# Side-chain replacements in a nanobody designed against dihydrolipoamide acyltransferase

The target is a bacterial dihydrolipoamide acyltransferase, possibly a single domain of it: MATEIRIPKLGMSATEMTLVEWMFGDGEEVAKGDVIYTVETDKSTTEIEAQASGTIHPTGEEGKVYKVGDLIGTID

The starting nanobody, numbered sequentially and not by an antibody scheme, is: QVQLQESGGGLVQAGGSLRLSCAASGSSISNRDGGWYRQAPGKEREFVAAIDKSGLKAYADSVKGRFTISRDNAKNTVYLQMNSLKPEDTAVYYCAVDEPGSLIWDYWGQGTQVTVSS

Predicted structure:
Amino acid sequence: MATEIRIPKLGMSATEMTLVEWMFGDGEEVAKGDVIYTVETDKSTTEIEAQASGTIHPTGEEGKVYKVGDLIGTID
Amino acid sequence: QVQLQESGGGLVQAGGSLRLSCAASGSSISNRDGGWYRQAPGKEREFVAAIDKSGLKAYADSVKGRFTISRDNAKNTVYLQMNSLKPEDTAVYYCAVDEPGSLIWDYWGQGTQVTVSS
């Protein structure tokens, strides 16, 4: 059962943020709680932790602006 | 239609711990994202932590490793466990939840004061 990785809601009213960096590549194993990617909000970079363990499949592009809730990967 | 009530704030010595609760009423939070923000005197309200409906967690750099956000959908509650508190953490802490599918935080609590003394 795949777990979806989506852009989180971090700003007071901001609806977009930049995907900065993935910490893992496609097909790598992650554990719940690992930092899996970073996003740029307002004036800071925020680390996002995996909600599940499994094989990660990033699909979002580093440097691209996404809306809150956009699908950017999965954990299988 | 969702009402939020924070609790668990108070005065604590530096290095201490507090657990904040955000009890929701009026509607279930199981399909909603939750978050915690704080506002110190003379500063803008700032992001602390968020947890989405799937359990994905995010933290501000200033609290990473010390604070843990969690949720209990059965109790309709979002939590913030705050460990290793510093005077810099002194602020009013607000919880927030969204409407399902919303891009913003639609509902806010009235806040709970956290004061960390040296």

All structures and binding effects described here are computed, and however reasonable they look, none has been measured.

## A to W at position 50

The first mutant replaces A with W at position 50, in CDR2 of the binder, and predicted binding is much stronger. The alanine only grazes target K9, whereas the tryptophan lies against P8 and K9 in a target loop and I48 in a strand. Its broad ring probably fills space that a methyl group leaves empty.

Nearby, binder L56 moves from target I48 and Q51 to A50, and binder S54 loses its hydrogen bond to Q51. In CDR3, the backbone of I104 gains a hydrogen bond to target K9. This mutant becomes the current lead.

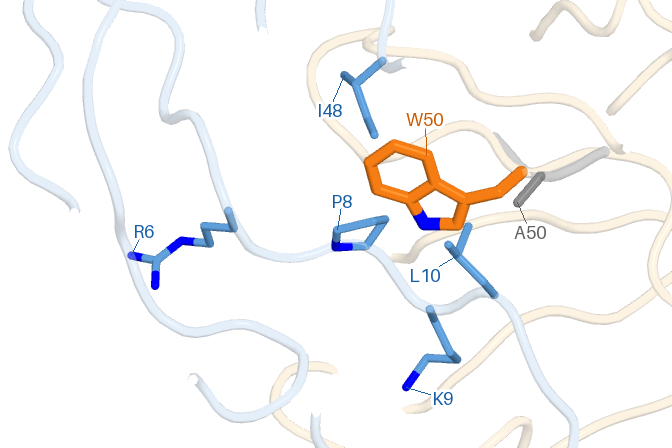
A to W at binder position 50, with the old side chain in gray, the new one in orange, and target R6, P8, K9, L10 and I48 in blue. Throughout, dashed lines are the polar contacts of just the one model drawn; the text counts only contacts that most of the models share.

## L to F at position 103

Replacing L with F at position 103, in CDR3, is predicted to be harmless, with no clear gain. The leucine rests against target T15 and V68, and its backbone forms a hydrogen bond with K9. Phenylalanine keeps the bond but loses both side-chain contacts, which suggests that this particular packing is dispensable. The current lead is unchanged.

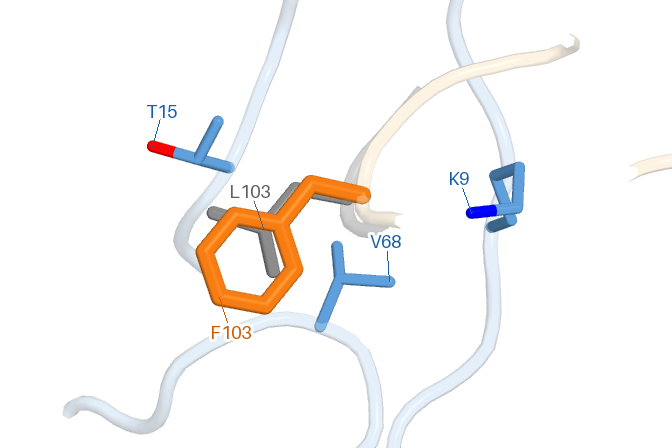
L to F at binder position 103, with target K9, T15 and V68.

## G to H at position 55

With G changed to H at position 55, in CDR2, computed binding goes down. The glycine hardly reaches target Q51. Histidine does lie against it, as binder K57 now does too, but binder L56 loses contact with target A50. Contact with a flexible, polar glutamine may be poor compensation, and glycine may also allow a loop shape that histidine strains. The replacement is not kept.

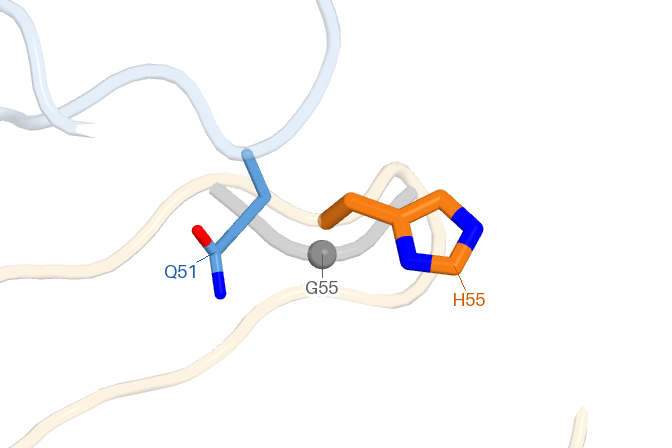
G to H at binder position 55, beside target Q51.

## G to H at position 55 and D to E at position 98

Combining G to H at position 55 with D to E at position 98, in CDR3, gives a large predicted loss. H55 again meets target Q51, with the same shifts at binder L56 and K57. Like the aspartate, E98 lies against target K9 and forms a salt bridge with it. Binder W50 also reaches target L10, and L56 reaches I48.

These contacts do not explain the outcome. Because the pair fares worse than H55 alone, the longer acid probably carries a cost of its own. Neither replacement is retained.

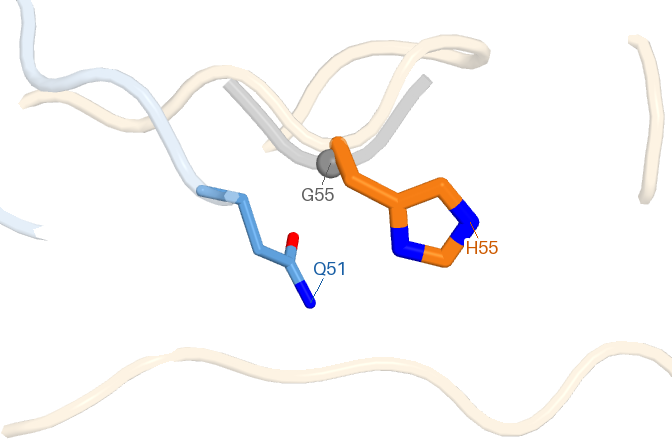
G to H at binder position 55 in the mutant that also carries E98, with target Q51.

## D to F at position 33

A change from D to F at position 33, in CDR1, is predicted to be very harmful. The aspartate makes only marginal contact with target K9, and the mutant yields no reliable model of the complex. A bulky ring may crowd the space around the lysine, or a negative charge near it may be useful. The current lead keeps D33.

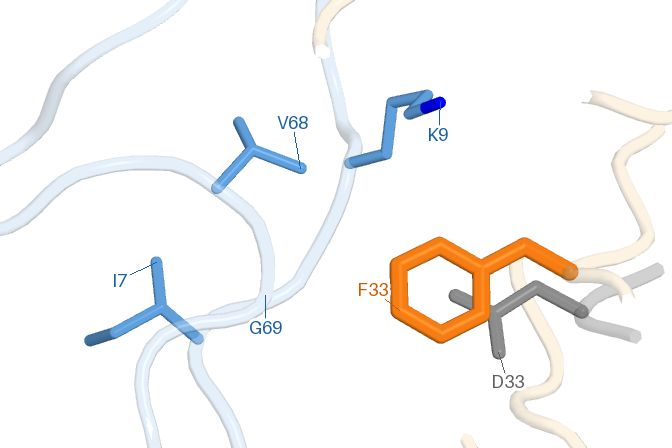
D to F at binder position 33, with target I7, K9, V68 and G69.

## K to V at position 57

Predicted affinity is essentially unchanged when K becomes V at position 57, in CDR2. Both residues form a main-chain hydrogen bond with the main chain of target E49, an interaction that needs no particular side chain. Valine adds contact with E49 and Q51, and binder L56 reaches target I48, without evident benefit. The lysine's charge therefore seems unnecessary, although K57 stays in the current lead.

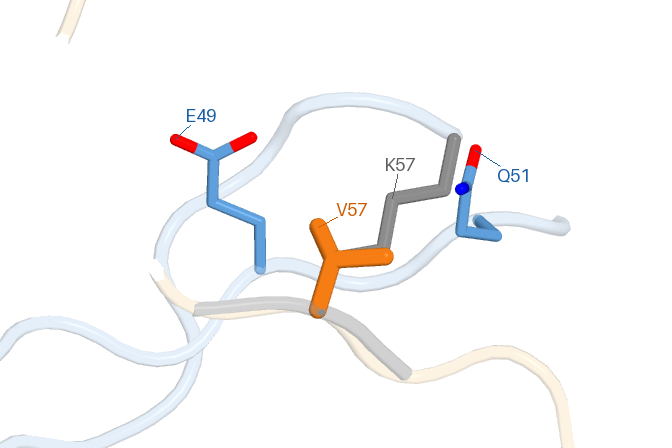
K to V at binder position 57, with target E49 and Q51.

## K to V at position 57 and D to E at position 98

When K to V at position 57 is joined by D to E at position 98, predicted binding is weaker. V57 makes the same contacts as before, and E98 preserves the packing and salt bridge with target K9. Binder W50 gains contact with target L10, and L56 with I36.

Since V57 alone is neutral, the comparison again points to E98. Its extra methylene may make the salt bridge more costly to hold in place, although the contacts show no defect. The pair is set aside.

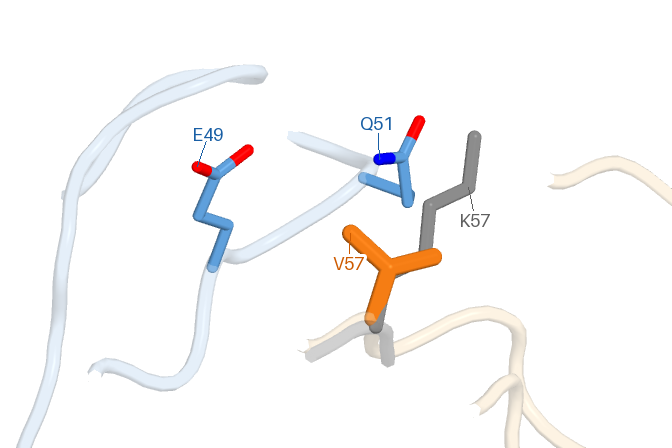
K to V at binder position 57 in the mutant that also carries E98, with target E49 and Q51.

## L to V at position 103 and W to Q at position 105

Two CDR3 replacements, L to V at position 103 and W to Q at position 105, make predicted affinity much lower. In the current lead, L103 touches target T15 and V68 and bonds to K9 through its backbone, while W105 lies against K9. The mutant cannot be placed on the target with any certainty.

An aromatic face suits the long, positively charged side chain of lysine, so losing the tryptophan is a plausible cause. The branched valine could also disturb the loop, and the two effects cannot be separated. Neither change is kept.

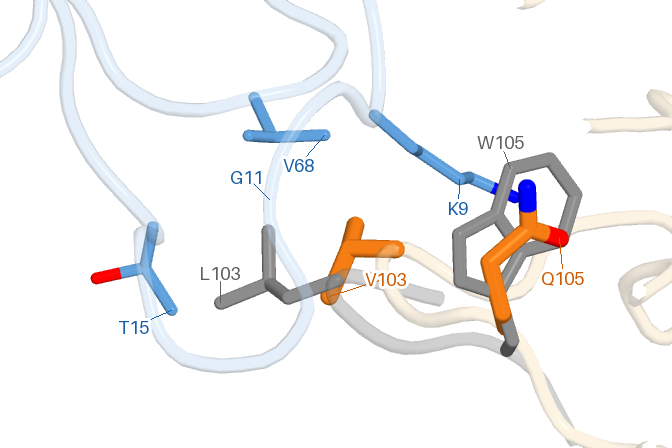
L to V at binder position 103 and W to Q at position 105, with target K9, G11, T15 and V68.

## A to F at position 58

Computed binding goes down sharply when A is replaced with F at position 58, in CDR2. The alanine sits against target I48, and no dependable arrangement of the two chains emerges with phenylalanine. A methyl group that already touches the target probably leaves too little room for a ring. A58 is retained.

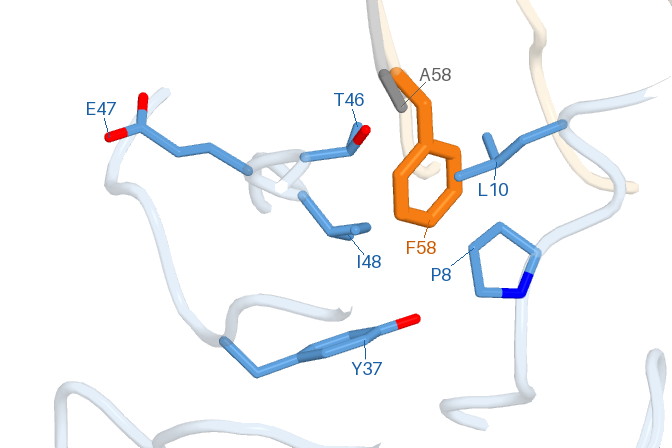
A to F at binder position 58, laid onto the earlier design's pose, with target P8, L10, Y37, T46, E47 and I48.

## L to M at position 56

L to M at position 56, in CDR2, brings a predicted loss. The leucine contacts target I5 and A50, while methionine keeps I5 and exchanges A50 for I48 and Q51. Binder S54 regains its hydrogen bond to Q51, but W50 loses contact with I48. The flexible methionine may be taking up that surface at the expense of the better-fitting tryptophan. The current lead stands.

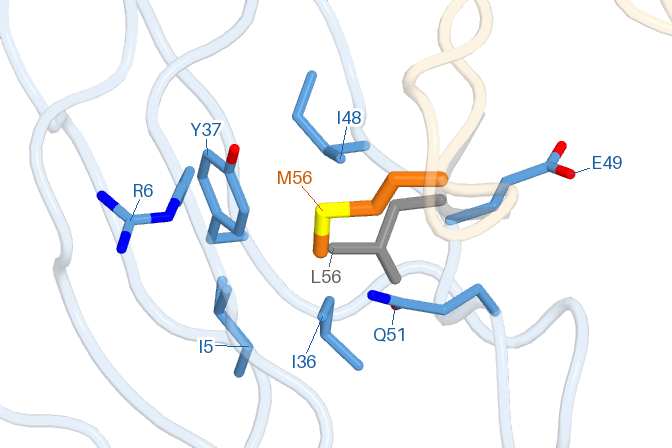
L to M at binder position 56, with target I5, R6, I36, Y37, I48, E49 and Q51.

## G to A at position 55 and L to K at position 56

Changing G to A at position 55 together with L to K at position 56 makes predicted binding far weaker. In the current lead, G55 only brushes target Q51 and L56 contacts I5 and A50. The mutant has no trustworthy bound model. Lysine would bring a charge to a nonpolar surface, and alanine would restrict the backbone freedom that glycine allows. Either could contribute, and both are dropped.

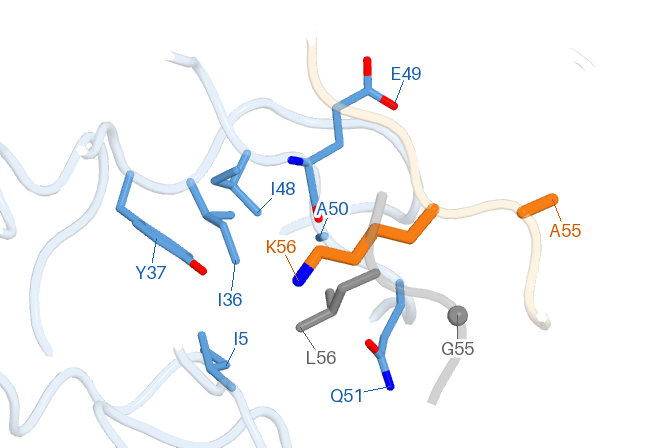
G to A at binder position 55 and L to K at position 56, with target I5, I36, Y37, I48, E49, A50 and Q51.

## K to A at position 57 and L to P at position 103

The mutant with K to A at position 57 and L to P at position 103 is predicted to be very harmful to binding. A57 keeps the main-chain bond to target E49 and touches Q51, while binder L56 gains I36 and I48. P103, however, loses the leucine's contact with target T15 and scarcely reaches K9 or V68. The backbone hydrogen bonds to K9 from both positions 103 and 104 disappear.

Proline lacks an amide hydrogen and constrains the backbone, making it the likelier cause, though neither replacement is tested alone. The current lead is unchanged.

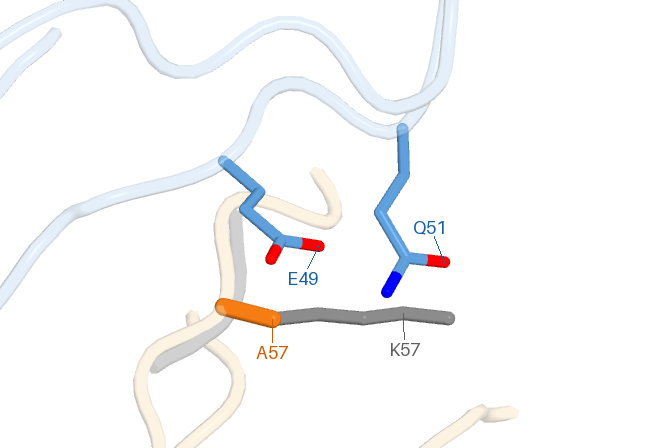
K to A at binder position 57 in the mutant that also carries P103, with target E49 and Q51.

## L to F at position 103 and I to F at position 104

With L to F at position 103 and I to F at position 104, predicted affinity is higher. F103 again keeps its backbone bond to target K9 while giving up the leucine's contacts with T15 and V68. At position 104, isoleucine offers only a backbone bond to K9. Phenylalanine preserves this and also lies against target S13 and T15.

As F103 alone is neutral, the gain probably comes from F104, at least in this pairing, its ring covering more of the target loop. Both replacements enter the current lead.

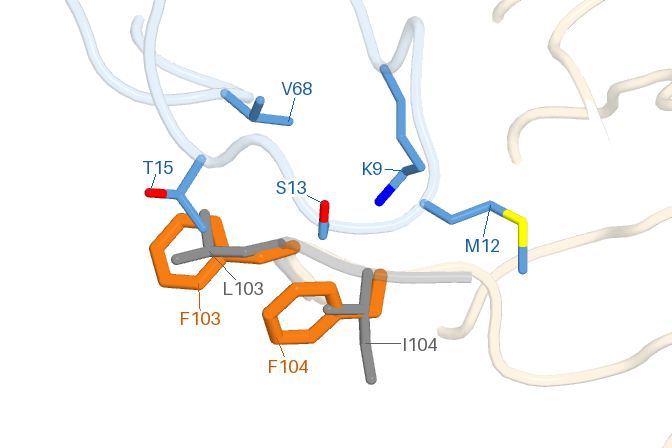
L to F at binder positions 103 and I to F at 104, with target K9, M12, S13, T15 and V68.

## L to F at position 56

Replacing L with F at position 56 is predicted to be helpful. Phenylalanine keeps the leucine's contacts with target I5 and A50 and extends to T3, I36, I48, Q51 and I75. Binder A58 is seen against target I48, while F103 loses its backbone bond to K9.

A rigid, flat ring appears to fill this isoleucine-rich patch better than leucine or methionine does. Unlike M56, it also reaches I48 without displacing binder W50. The mutant, carrying W50, F56, F103 and F104, becomes the current lead.

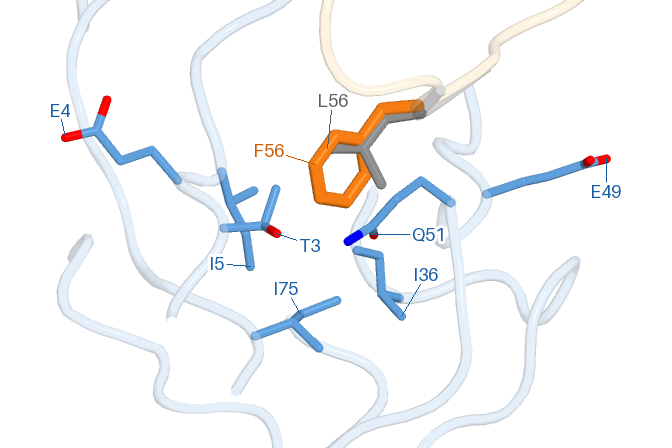
L to F at binder position 56, with target T3, E4, I5, I36, E49, Q51 and I75.

## W to A at position 50 and S to D at position 54

Reverting W to A at position 50 while changing S to D at position 54 produces a large predicted loss. The reversion removes the ring that covers target P8, K9 and I48, and the aspartate adds a charge where serine only skims T3 and Q51. No convincing complex results. The first mutant makes the missing tryptophan a likely cause, but D54 may contribute. Neither is carried forward.

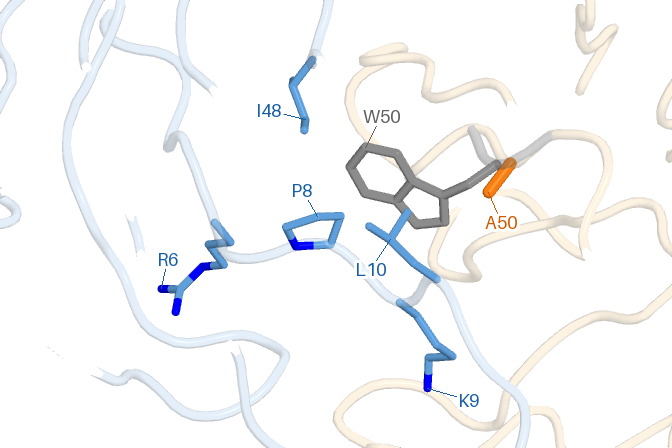
W to A at binder position 50, laid onto the earlier design's pose, with target R6, P8, K9, L10 and I48.

## D to A at position 33

Computed binding goes down with D to A at position 33. The aspartate's faint contact with target K9 gives way to no consistent contact, and binder W50 loses target I48. Since both a small and a large nonpolar residue do poorly here, bulk alone is an unlikely explanation. D33 may attract K9 from a distance or help position W50, and it is retained.

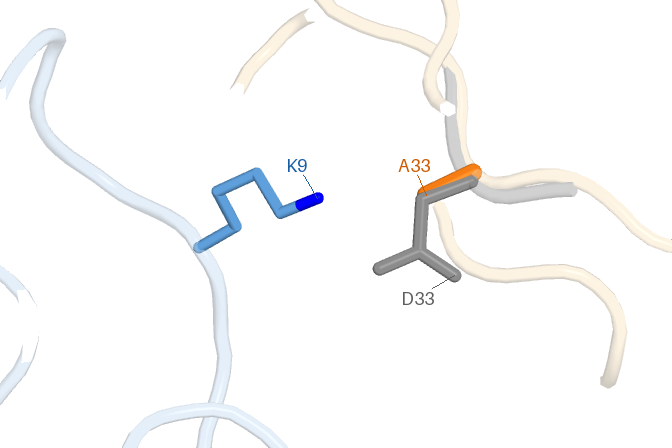
D to A at binder position 33, beside target K9.

## W to Q at position 50

Predicted binding is much weaker when W becomes Q at position 50. The tryptophan lies across target P8, K9 and I48, whereas the glutamine mutant cannot be modelled reliably in a bound state. A smaller, polar side chain presumably cannot substitute for the ring on this mostly nonpolar surface. The current lead keeps W50.

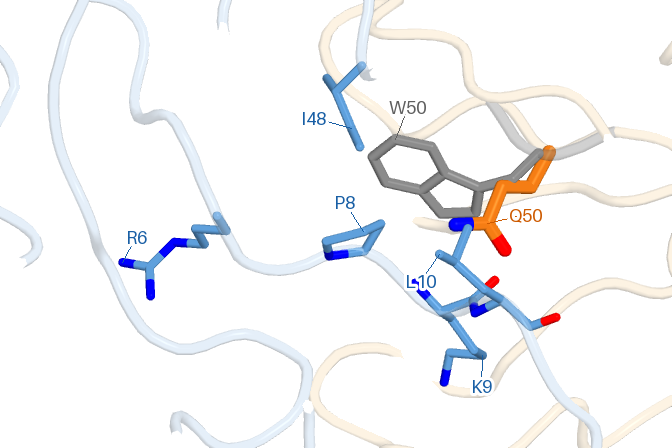
W to Q at binder position 50, laid onto the earlier design's pose, with target R6, P8, K9, L10 and I48.

## The final design

The best design overall carries A to W at position 50, L to F at positions 56 and 103, and I to F at position 104. Its predicted binding is much stronger than that of the starting nanobody, and its interface is modelled with confidence.

Its sequence is: QVQLQESGGGLVQAGGSLRLSCAASGSSISNRDGGWYRQAPGKEREFVAWIDKSGFKAYADSVKGRFTISRDNAKNTVYLQMNSLKPEDTAVYYCAVDEPGSFFWDYWGQGTQVTVSS

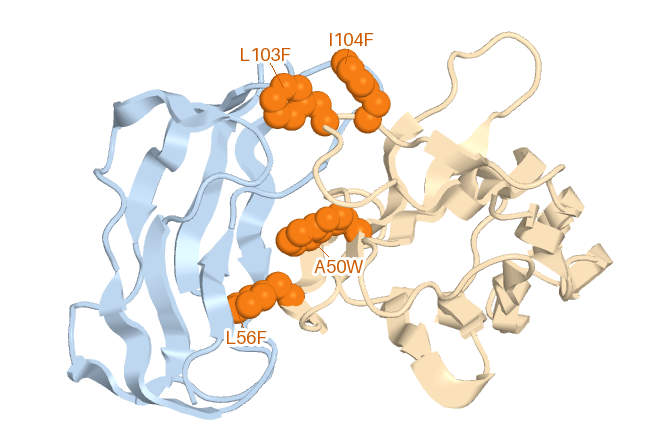
The whole final complex, with the target in pale blue, the binder in pale orange, and the side chains that differ from the start as orange spheres.

## What the target wants from a binder

The predictions favor aromatic side chains at three binder positions: W50 across target P8, K9 and I48, F56 on the patch around I5, I36, I48 and I75, and F104 against S13 and T15. Position 103 accepts leucine or phenylalanine, the latter lying against target T15 and K67 in the final model.

Target K9 anchors CDR3 through a salt bridge with D98, contact with W105, and backbone hydrogen bonds from S102 and F104. Binder position 57 bonds to target E49 through its main chain and accepts lysine or valine. The remaining contacts are not tested by replacement: binder Y37, R45, F47 and W108 cover target L10 to M12, Y59 rests on E49, and K64 forms a salt bridge with E47.

The predictions also favor keeping D33, G55, the small A58 and the shorter acid at position 98. They argue against glutamine at 50 and methionine at 56 and, less certainly because the changes come in pairs, against lysine at 56, proline at 103 and loss of W105. Extra bulk appears useful only where the target has room for it and the existing packing survives.